A nanobody against a DUF4288 protein

The target is a DUF4288 domain-containing protein from Bacillaceae, possibly just one domain of it. All structures and binding effects here are computed, not measured. Numbering runs sequentially along each chain, without an antibody scheme.

Target: MTIYLIQFEAIPHTDNPESEECVGAFVNCWVKSTNTKLALNKAKKYVNNQGWEVISIEDQFIASRDMYLGETEEDEELLESFDKAMREGISAFFYKYEEYEDLDENESDIIH

Starting nanobody: EVQLVESGGGLVQAGGSLRLSCVASGIRAILFYVAWYRQPPGNERDWVATIGFDRTRYADSVKGRFTVSRDNAKNTLYLQMNSLEPEDTATYYCWDRLRQIWGQGTLVTVSS

Here is the predicted structure of the unmutated complex.
Amino acid sequence: MTIYLIQFEAIPHTDNPESEECVGAFVNCWVKSTNTKLALNKAKKYVNNQGWEVISIEDQFIASRDMYLGETEEDEELLESFDKAMREGISAFFYKYEEYEDLDENESDIIH
Amino acid sequence: EVQLVESGGGLVQAGGSLRLSCVASGIRAILFYVAWYRQPPGNERDWVATIGFDRTRYADSVKGRFTVSRDNAKNTLYLQMNSLEPEDTATYYCWDRLRQIWGQGTLVTVSS
């Protein structure tokens, strides 16, 4: 069994409460599987069951535990994500985003 | 096939500012866990800052002067460096934690 890291872009289903606070997310899925095709199908199903629609596959590659060894808090978080996938079959993290209005040009708070 | 490219380095006087960029090229890969490192002339690489899932961390020597940020629309990470000192002179590298790949580096020289 191999851990695959699969990265998606996804949007929340209309009835997902997250649709009120974000317009999409980038998702990291660590997936325990025997091959890439099965890993991708398992990850898509998981993300959909969490109330999100996958709109694109951004990347996928094999992950190994030694890639995440280290002493920082970030290293510990990544290792736990990997280890959770090994124990439970899948682990996912959603990096959510909202629409962003660019105010960099010294635009006032004046509406129009 | 993902490559990281740093840019924005150059010569600056002490007290000045620079903004470094790190982009992923080749495919549209989202950079979730990225660290900035620097290698002063004749020395080893030192950790500078990390941007991860839910936090940003800084080395004590740059805290309050450097800021890490991400522009998801451009798939670009930034290192804003303010109040530069001669000891900040180094080649700066970005490192993608999840893929374990390094950029080629960008040289920053701070003159007194």

The starting design spans the target's strands and an acidic loop between helical segments. Binder I30, F32 and F53 cover strand residues, including target F26, F93 and Y95. Binder Y33, R55 and R57 face the acidic stretch at target E73, E74 and E77. CDR3, from R97 to Q100, runs along target L5, Q7, D59, F61, M67, Y68 and L78. This design is the first lead.

Looking at R57K, the predicted binding verdict is neutral. Arginine rests against target E74 and pairs with its charge, while lysine pairs with neighboring E73. One salt bridge appears to stand in for another, and the lead is unchanged.

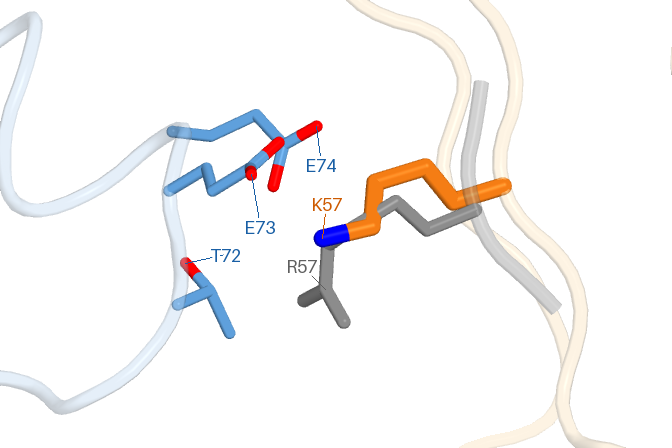
R57K near target T72, E73 and E74, with the old side chain gray, the new one orange and target residues blue. Only one of the repeated predictions is pictured each time, with dashes for its possible hydrogen bonds; a bond that most other predictions lack is treated as absent in the text.

The binder is changed by R55M/R97M, and a large impairment of binding is predicted. R55 forms salt bridges with target E73 and E77. R97 pairs with target D75 and hydrogen-bonds to the backbone of M67 and Y68. Methionine offers length without charge or side-chain donors, which may explain why no reliable pose emerges.

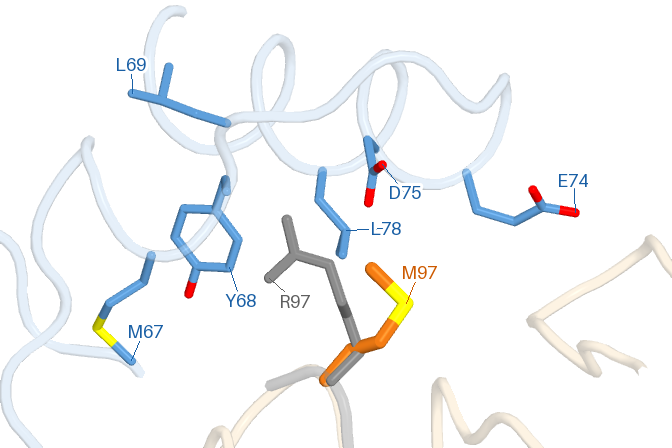
R97M laid onto the earlier pose, near target M67, Y68, D75 and L78.

Built from the current lead, F32L/R99I is modelled as a far weaker binder. F32 lies against target Q7, F26, N28 and Y95. R99 hydrogen-bonds to target Q7, pairs with D59 and leans on F61. The changes remove a broad ring and a charged group together, and the variant cannot be placed with confidence.

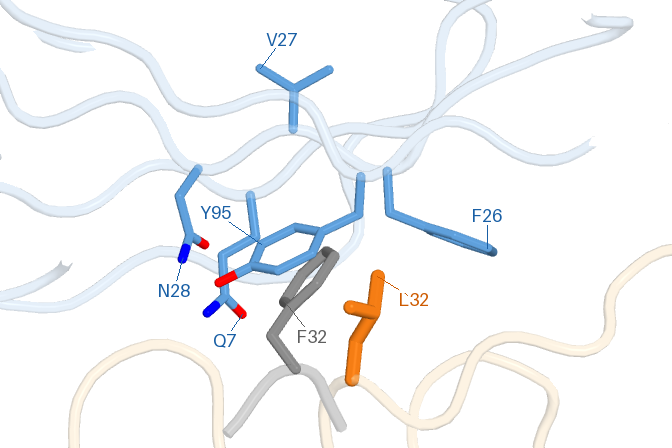
F32L near target Q7, F26, N28 and Y95.

The next design, Y33L/R99Y, is computed to be strongly destabilizing for binding, with no dependable pose. Y33 touches target E74 and L78 and hydrogen-bonds to E77, a bond leucine's side chain cannot make. Tyrosine at 99 cannot replace the salt bridge to target D59. Either loss could be responsible.

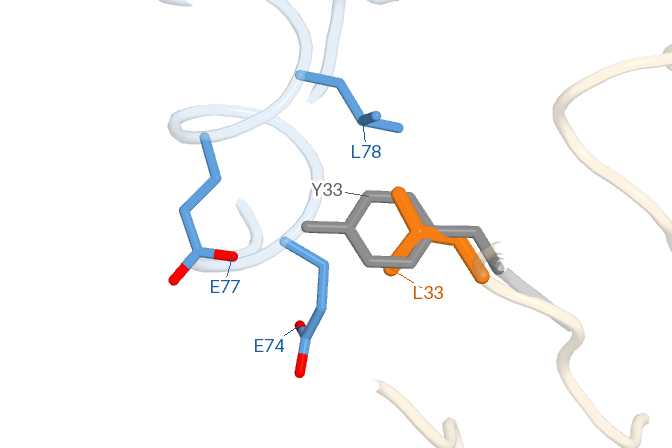
Y33L laid onto the earlier pose, near target E74, E77 and L78.

R28F/Q100I is likely to bind much less avidly than the current lead. R28 only grazes target E58, while Q100 sits against target M67 and hydrogen-bonds to its backbone. Both become hydrophobic and the pose turns uncertain, leaving their separate effects unknown.

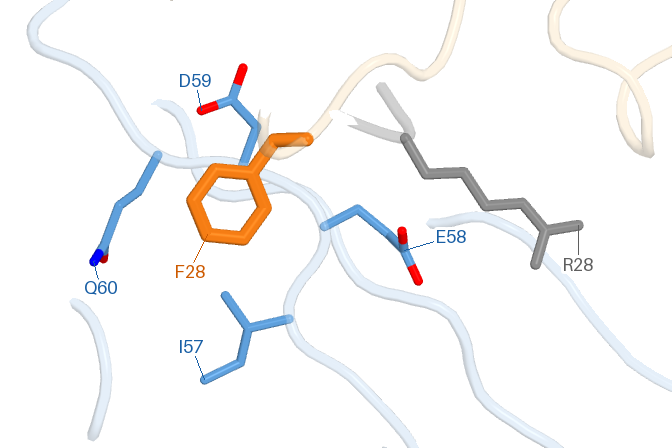
R28F laid onto the earlier pose, near target E58, D59 and Q60.

For D54E, the predicted verdict is favorable. Aspartate has no lasting target contact. In a shifted pose, glutamate reaches target F93, and its backbone hydrogen-bonds to target E77. It also brings a negative charge close to E77, so better seating of CDR2 presumably outweighs the repulsion. This becomes the current lead.

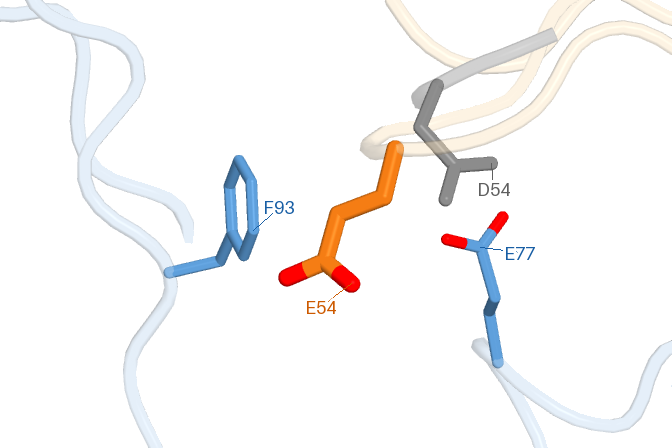
D54E near target E77 and F93.

The change L98W brings a large predicted loss of binding. Leucine nestles against target L5 and L78, whereas tryptophan yields no credible pose. Since both are hydrophobic, the likely trouble is fitting a bulky, rigid ring into this spot.

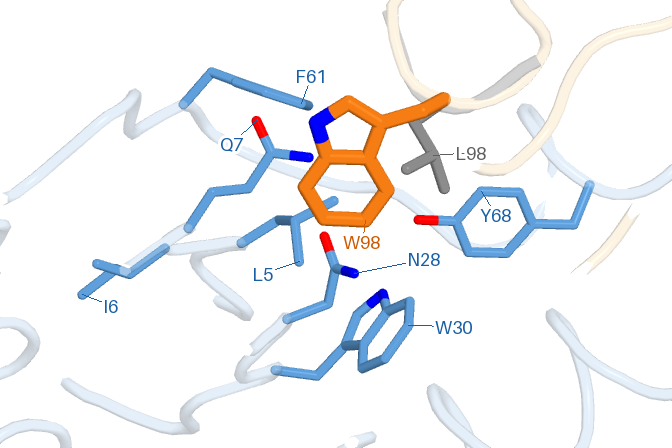
L98W laid onto the earlier pose, among target L5, Q7, W30, F61 and Y68.

The G52N/E54H variant is predicted to be much the weaker binder. Position 52 trades a glancing contact with target E77 for one with E74, and histidine keeps none of E54's contacts. As the pose moves, binder Y33 and F53 gain contact with target Y95, but F53 leaves target W30 and L78, and binder R70 loses its hydrogen bond to Y95. The new arrangement seems a poor exchange.

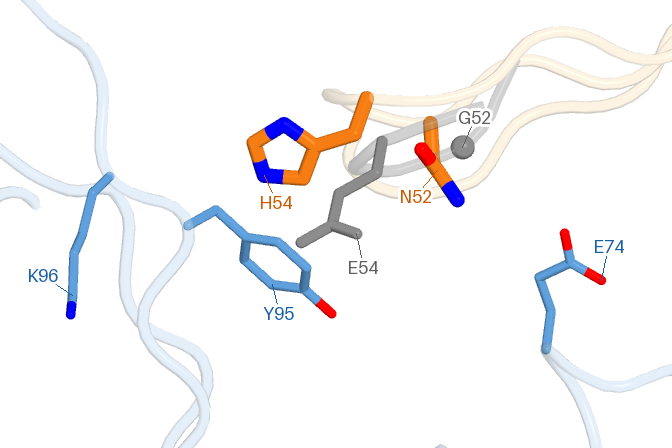
G52N/E54H with the old binder laid onto the new pose, near target E74, Y95 and K96.

E54D/Q100G is computed to be destabilizing for binding. Aspartate again loses hold of target E77 and F93, and glycine merely brushes target M67, without glutamine's hydrogen bond. The pose shifts, separating binder L98 from target L78 and binder R70 from Y95. Undoing D54E plausibly contributes, though glycine may also cost something.

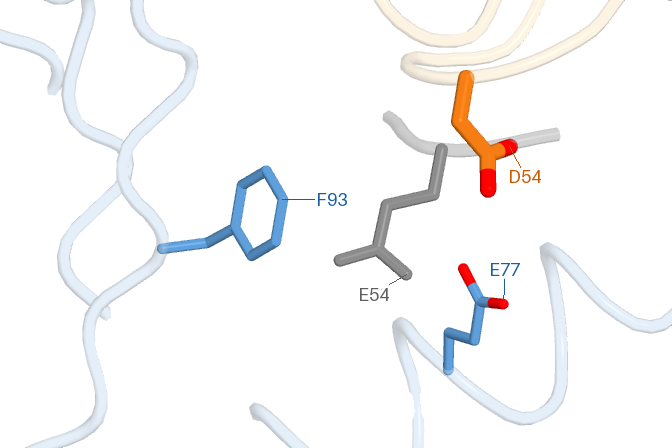
E54D near target E77 and F93.

E54V is expected to bind less avidly than the current lead. Valine touches target E77 but lacks the backbone hydrogen bond and the reach to F93, and the shifted pose takes binder R70 off target Y95. Removing the charge repulsion apparently does not make up for these losses.

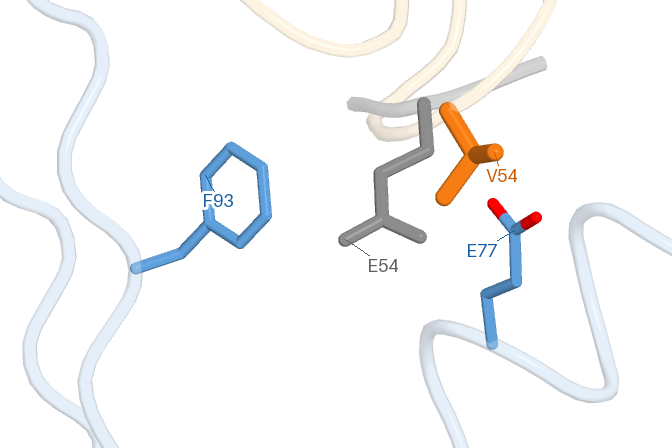
E54V near target E77 and F93.

With R99S, the predicted verdict is strongly unfavorable, and no convincing pose remains. Serine is short and uncharged, ill suited to spanning target Q7, D59 and F61. This change isolates position 99, suggesting that losing the arginine could alone account for the earlier R99I and R99Y designs.

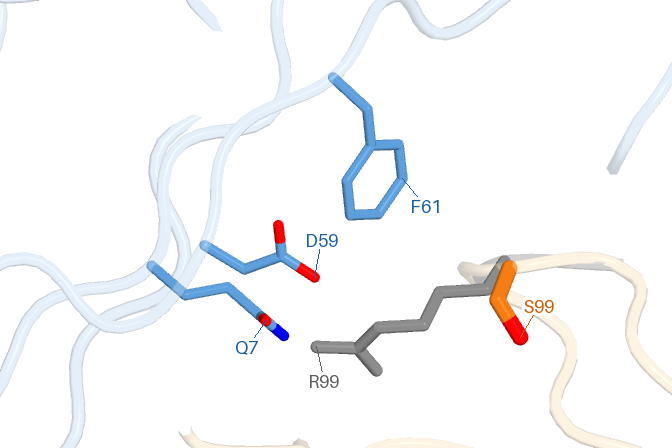
R99S laid onto the earlier pose, near target Q7, D59 and F61.

Changing the binder by E54Q/R99L sharply impairs modelled binding and leaves its placement unresolved. Glutamine keeps glutamate's length near target E77 and F93, but leucine cannot make R99's polar links to target Q7 and D59. With that arginine gone, little can be learned about glutamine.

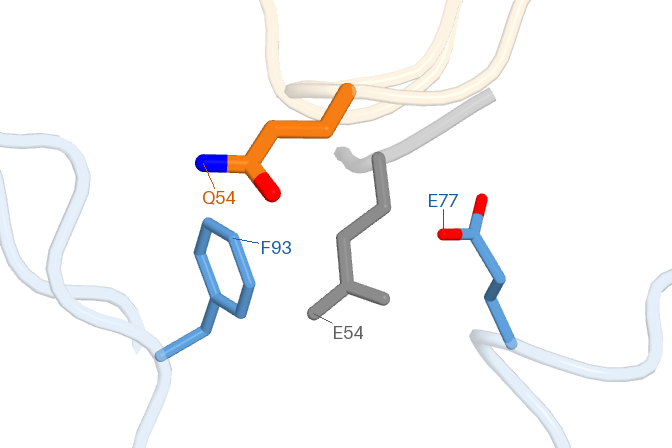
E54Q laid onto the earlier pose, near target E77 and F93.

R28K/E54P, built from the current lead, is a far weaker binder in prediction, without a trustworthy pose. In the lead, R28 forms a salt bridge with target E58, which lysine could in principle keep. Proline lacks a backbone NH and restricts the loop, so it may disrupt the bond from position 54 to target E77. The two effects are not separated.

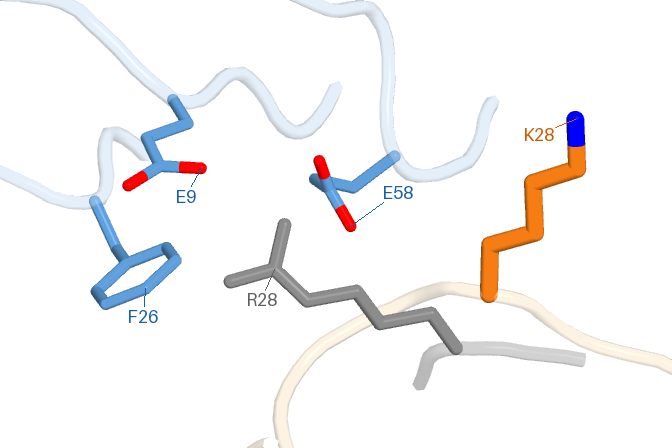
R28K near target E9, F26 and E58.

The G52M/R99N design is computed to be heavily destabilizing for binding, and its pose is unsettled. Methionine adds bulk where glycine just skims target E77. Asparagine is polar but lacks arginine's reach and charge for target D59, which could be enough to explain the result.

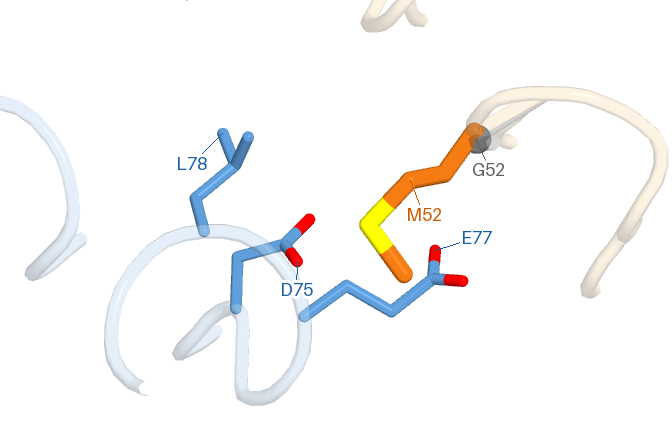
G52M laid onto the earlier pose, near target D75, E77 and L78.

V34I/Q100N is likely to bind far more avidly than the current lead. Neither residue at 34 holds a steady target contact, and asparagine stays against target M67 without glutamine's hydrogen bond. The pose shifts: binder L31 settles on target Q7 and F26, hydrogen-bonding to Q7 through its backbone, while binder F32 leaves F26 and Y95. Binder E54 also escapes the nearby charge of target E77. This reseating may explain the gain, though neither change can be credited alone. Both enter the new lead.

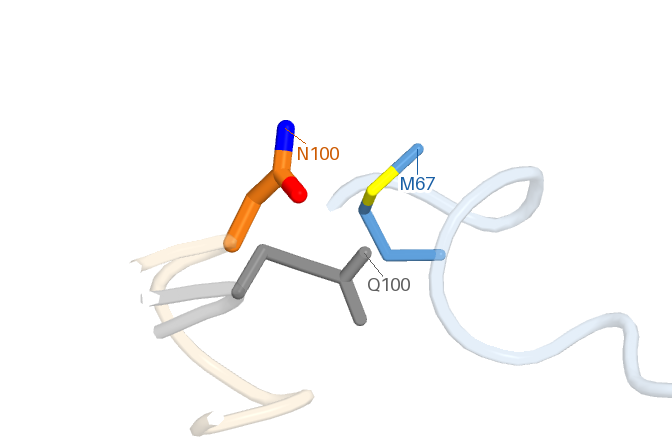
Q100N near target M67.

Looking at N100K, the predicted verdict is very unfavorable. Lysine still touches target M67, but the pose moves and binder Y33 loses its packing against target E77. These modest differences do not explain so large a drop.

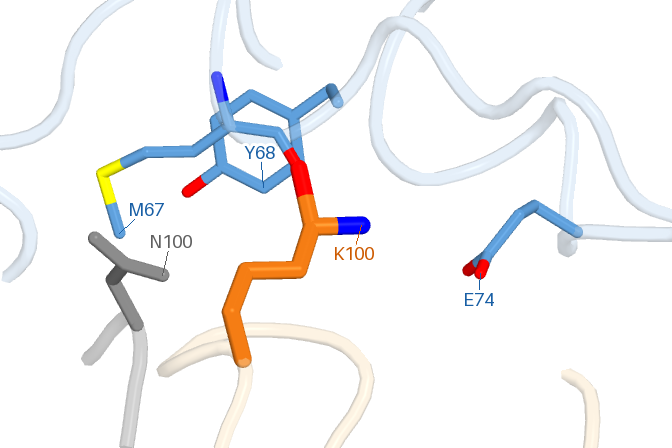
N100K near target M67, Y68 and E74.

The binder is changed by R28P/R57K, and predicted binding is enhanced. Proline keeps R28's contact with target F26 but gives up its salt bridge, which in the current lead is to E9. Lysine pairs with target E76, where arginine engaged E73 and E74. Binder Y33 gains packing and a hydrogen bond at target D75, and framework Y37 bonds to target T72. Y33 loses packing on E77, and binder R97 loses its salt bridge to D75. Proline may steady CDR1, but R57K was neutral only in an earlier setting, so the credit stays with the pair. Both are kept.

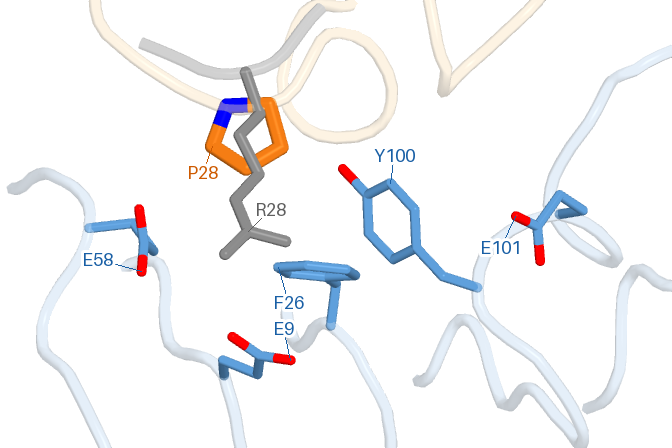
R28P near target E9, F26 and E58.

The best design overall carries R28P, V34I, D54E, R57K and Q100N. It has a confidently modelled interface and is predicted to bind far better than the start.

Final nanobody: EVQLVESGGGLVQAGGSLRLSCVASGIPAILFYIAWYRQPPGNERDWVATIGFERTKYADSVKGRFTVSRDNAKNTLYLQMNSLEPEDTATYYCWDRLRNIWGQGTLVTVSS

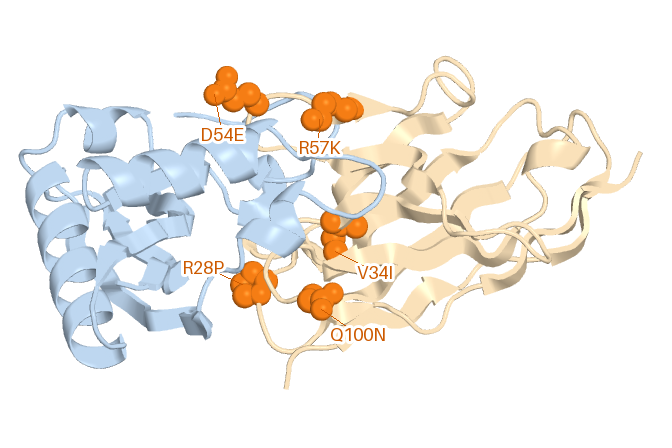
The final complex, with the target pale blue, the binder pale orange and side chains that differ from the start as orange spheres.

Against this target, the predictions favor hydrophobic cover on the strands and hydrogen-bond donors and positive charge along the acidic stretch. Binder P28, I30 and L31 cover target F26, while aromatic F53 lies across W30, L78, F93 and Y95. Binder Y33 bonds to target D75 and E77, the backbone of binder residues 53 to 55 also holds E77, and K57 pairs with E76. R97 bonds to the target backbone at M67, Y68 and E73.

The clearest preferences, from single changes, are a leucine-sized side chain at binder 98, against target L5, F61, Y68 and L78, and arginine at 99, serving Q7, D59 and F61. Glutamate is favored over aspartate or valine at 54, and asparagine over lysine at 100, where it arrived together with I34. The predictions argue against a bulky ring at 98, an uncharged residue at 99 and, on evidence from paired changes only, stripping the polar groups from 33, 55 and 97 or enlarging G52.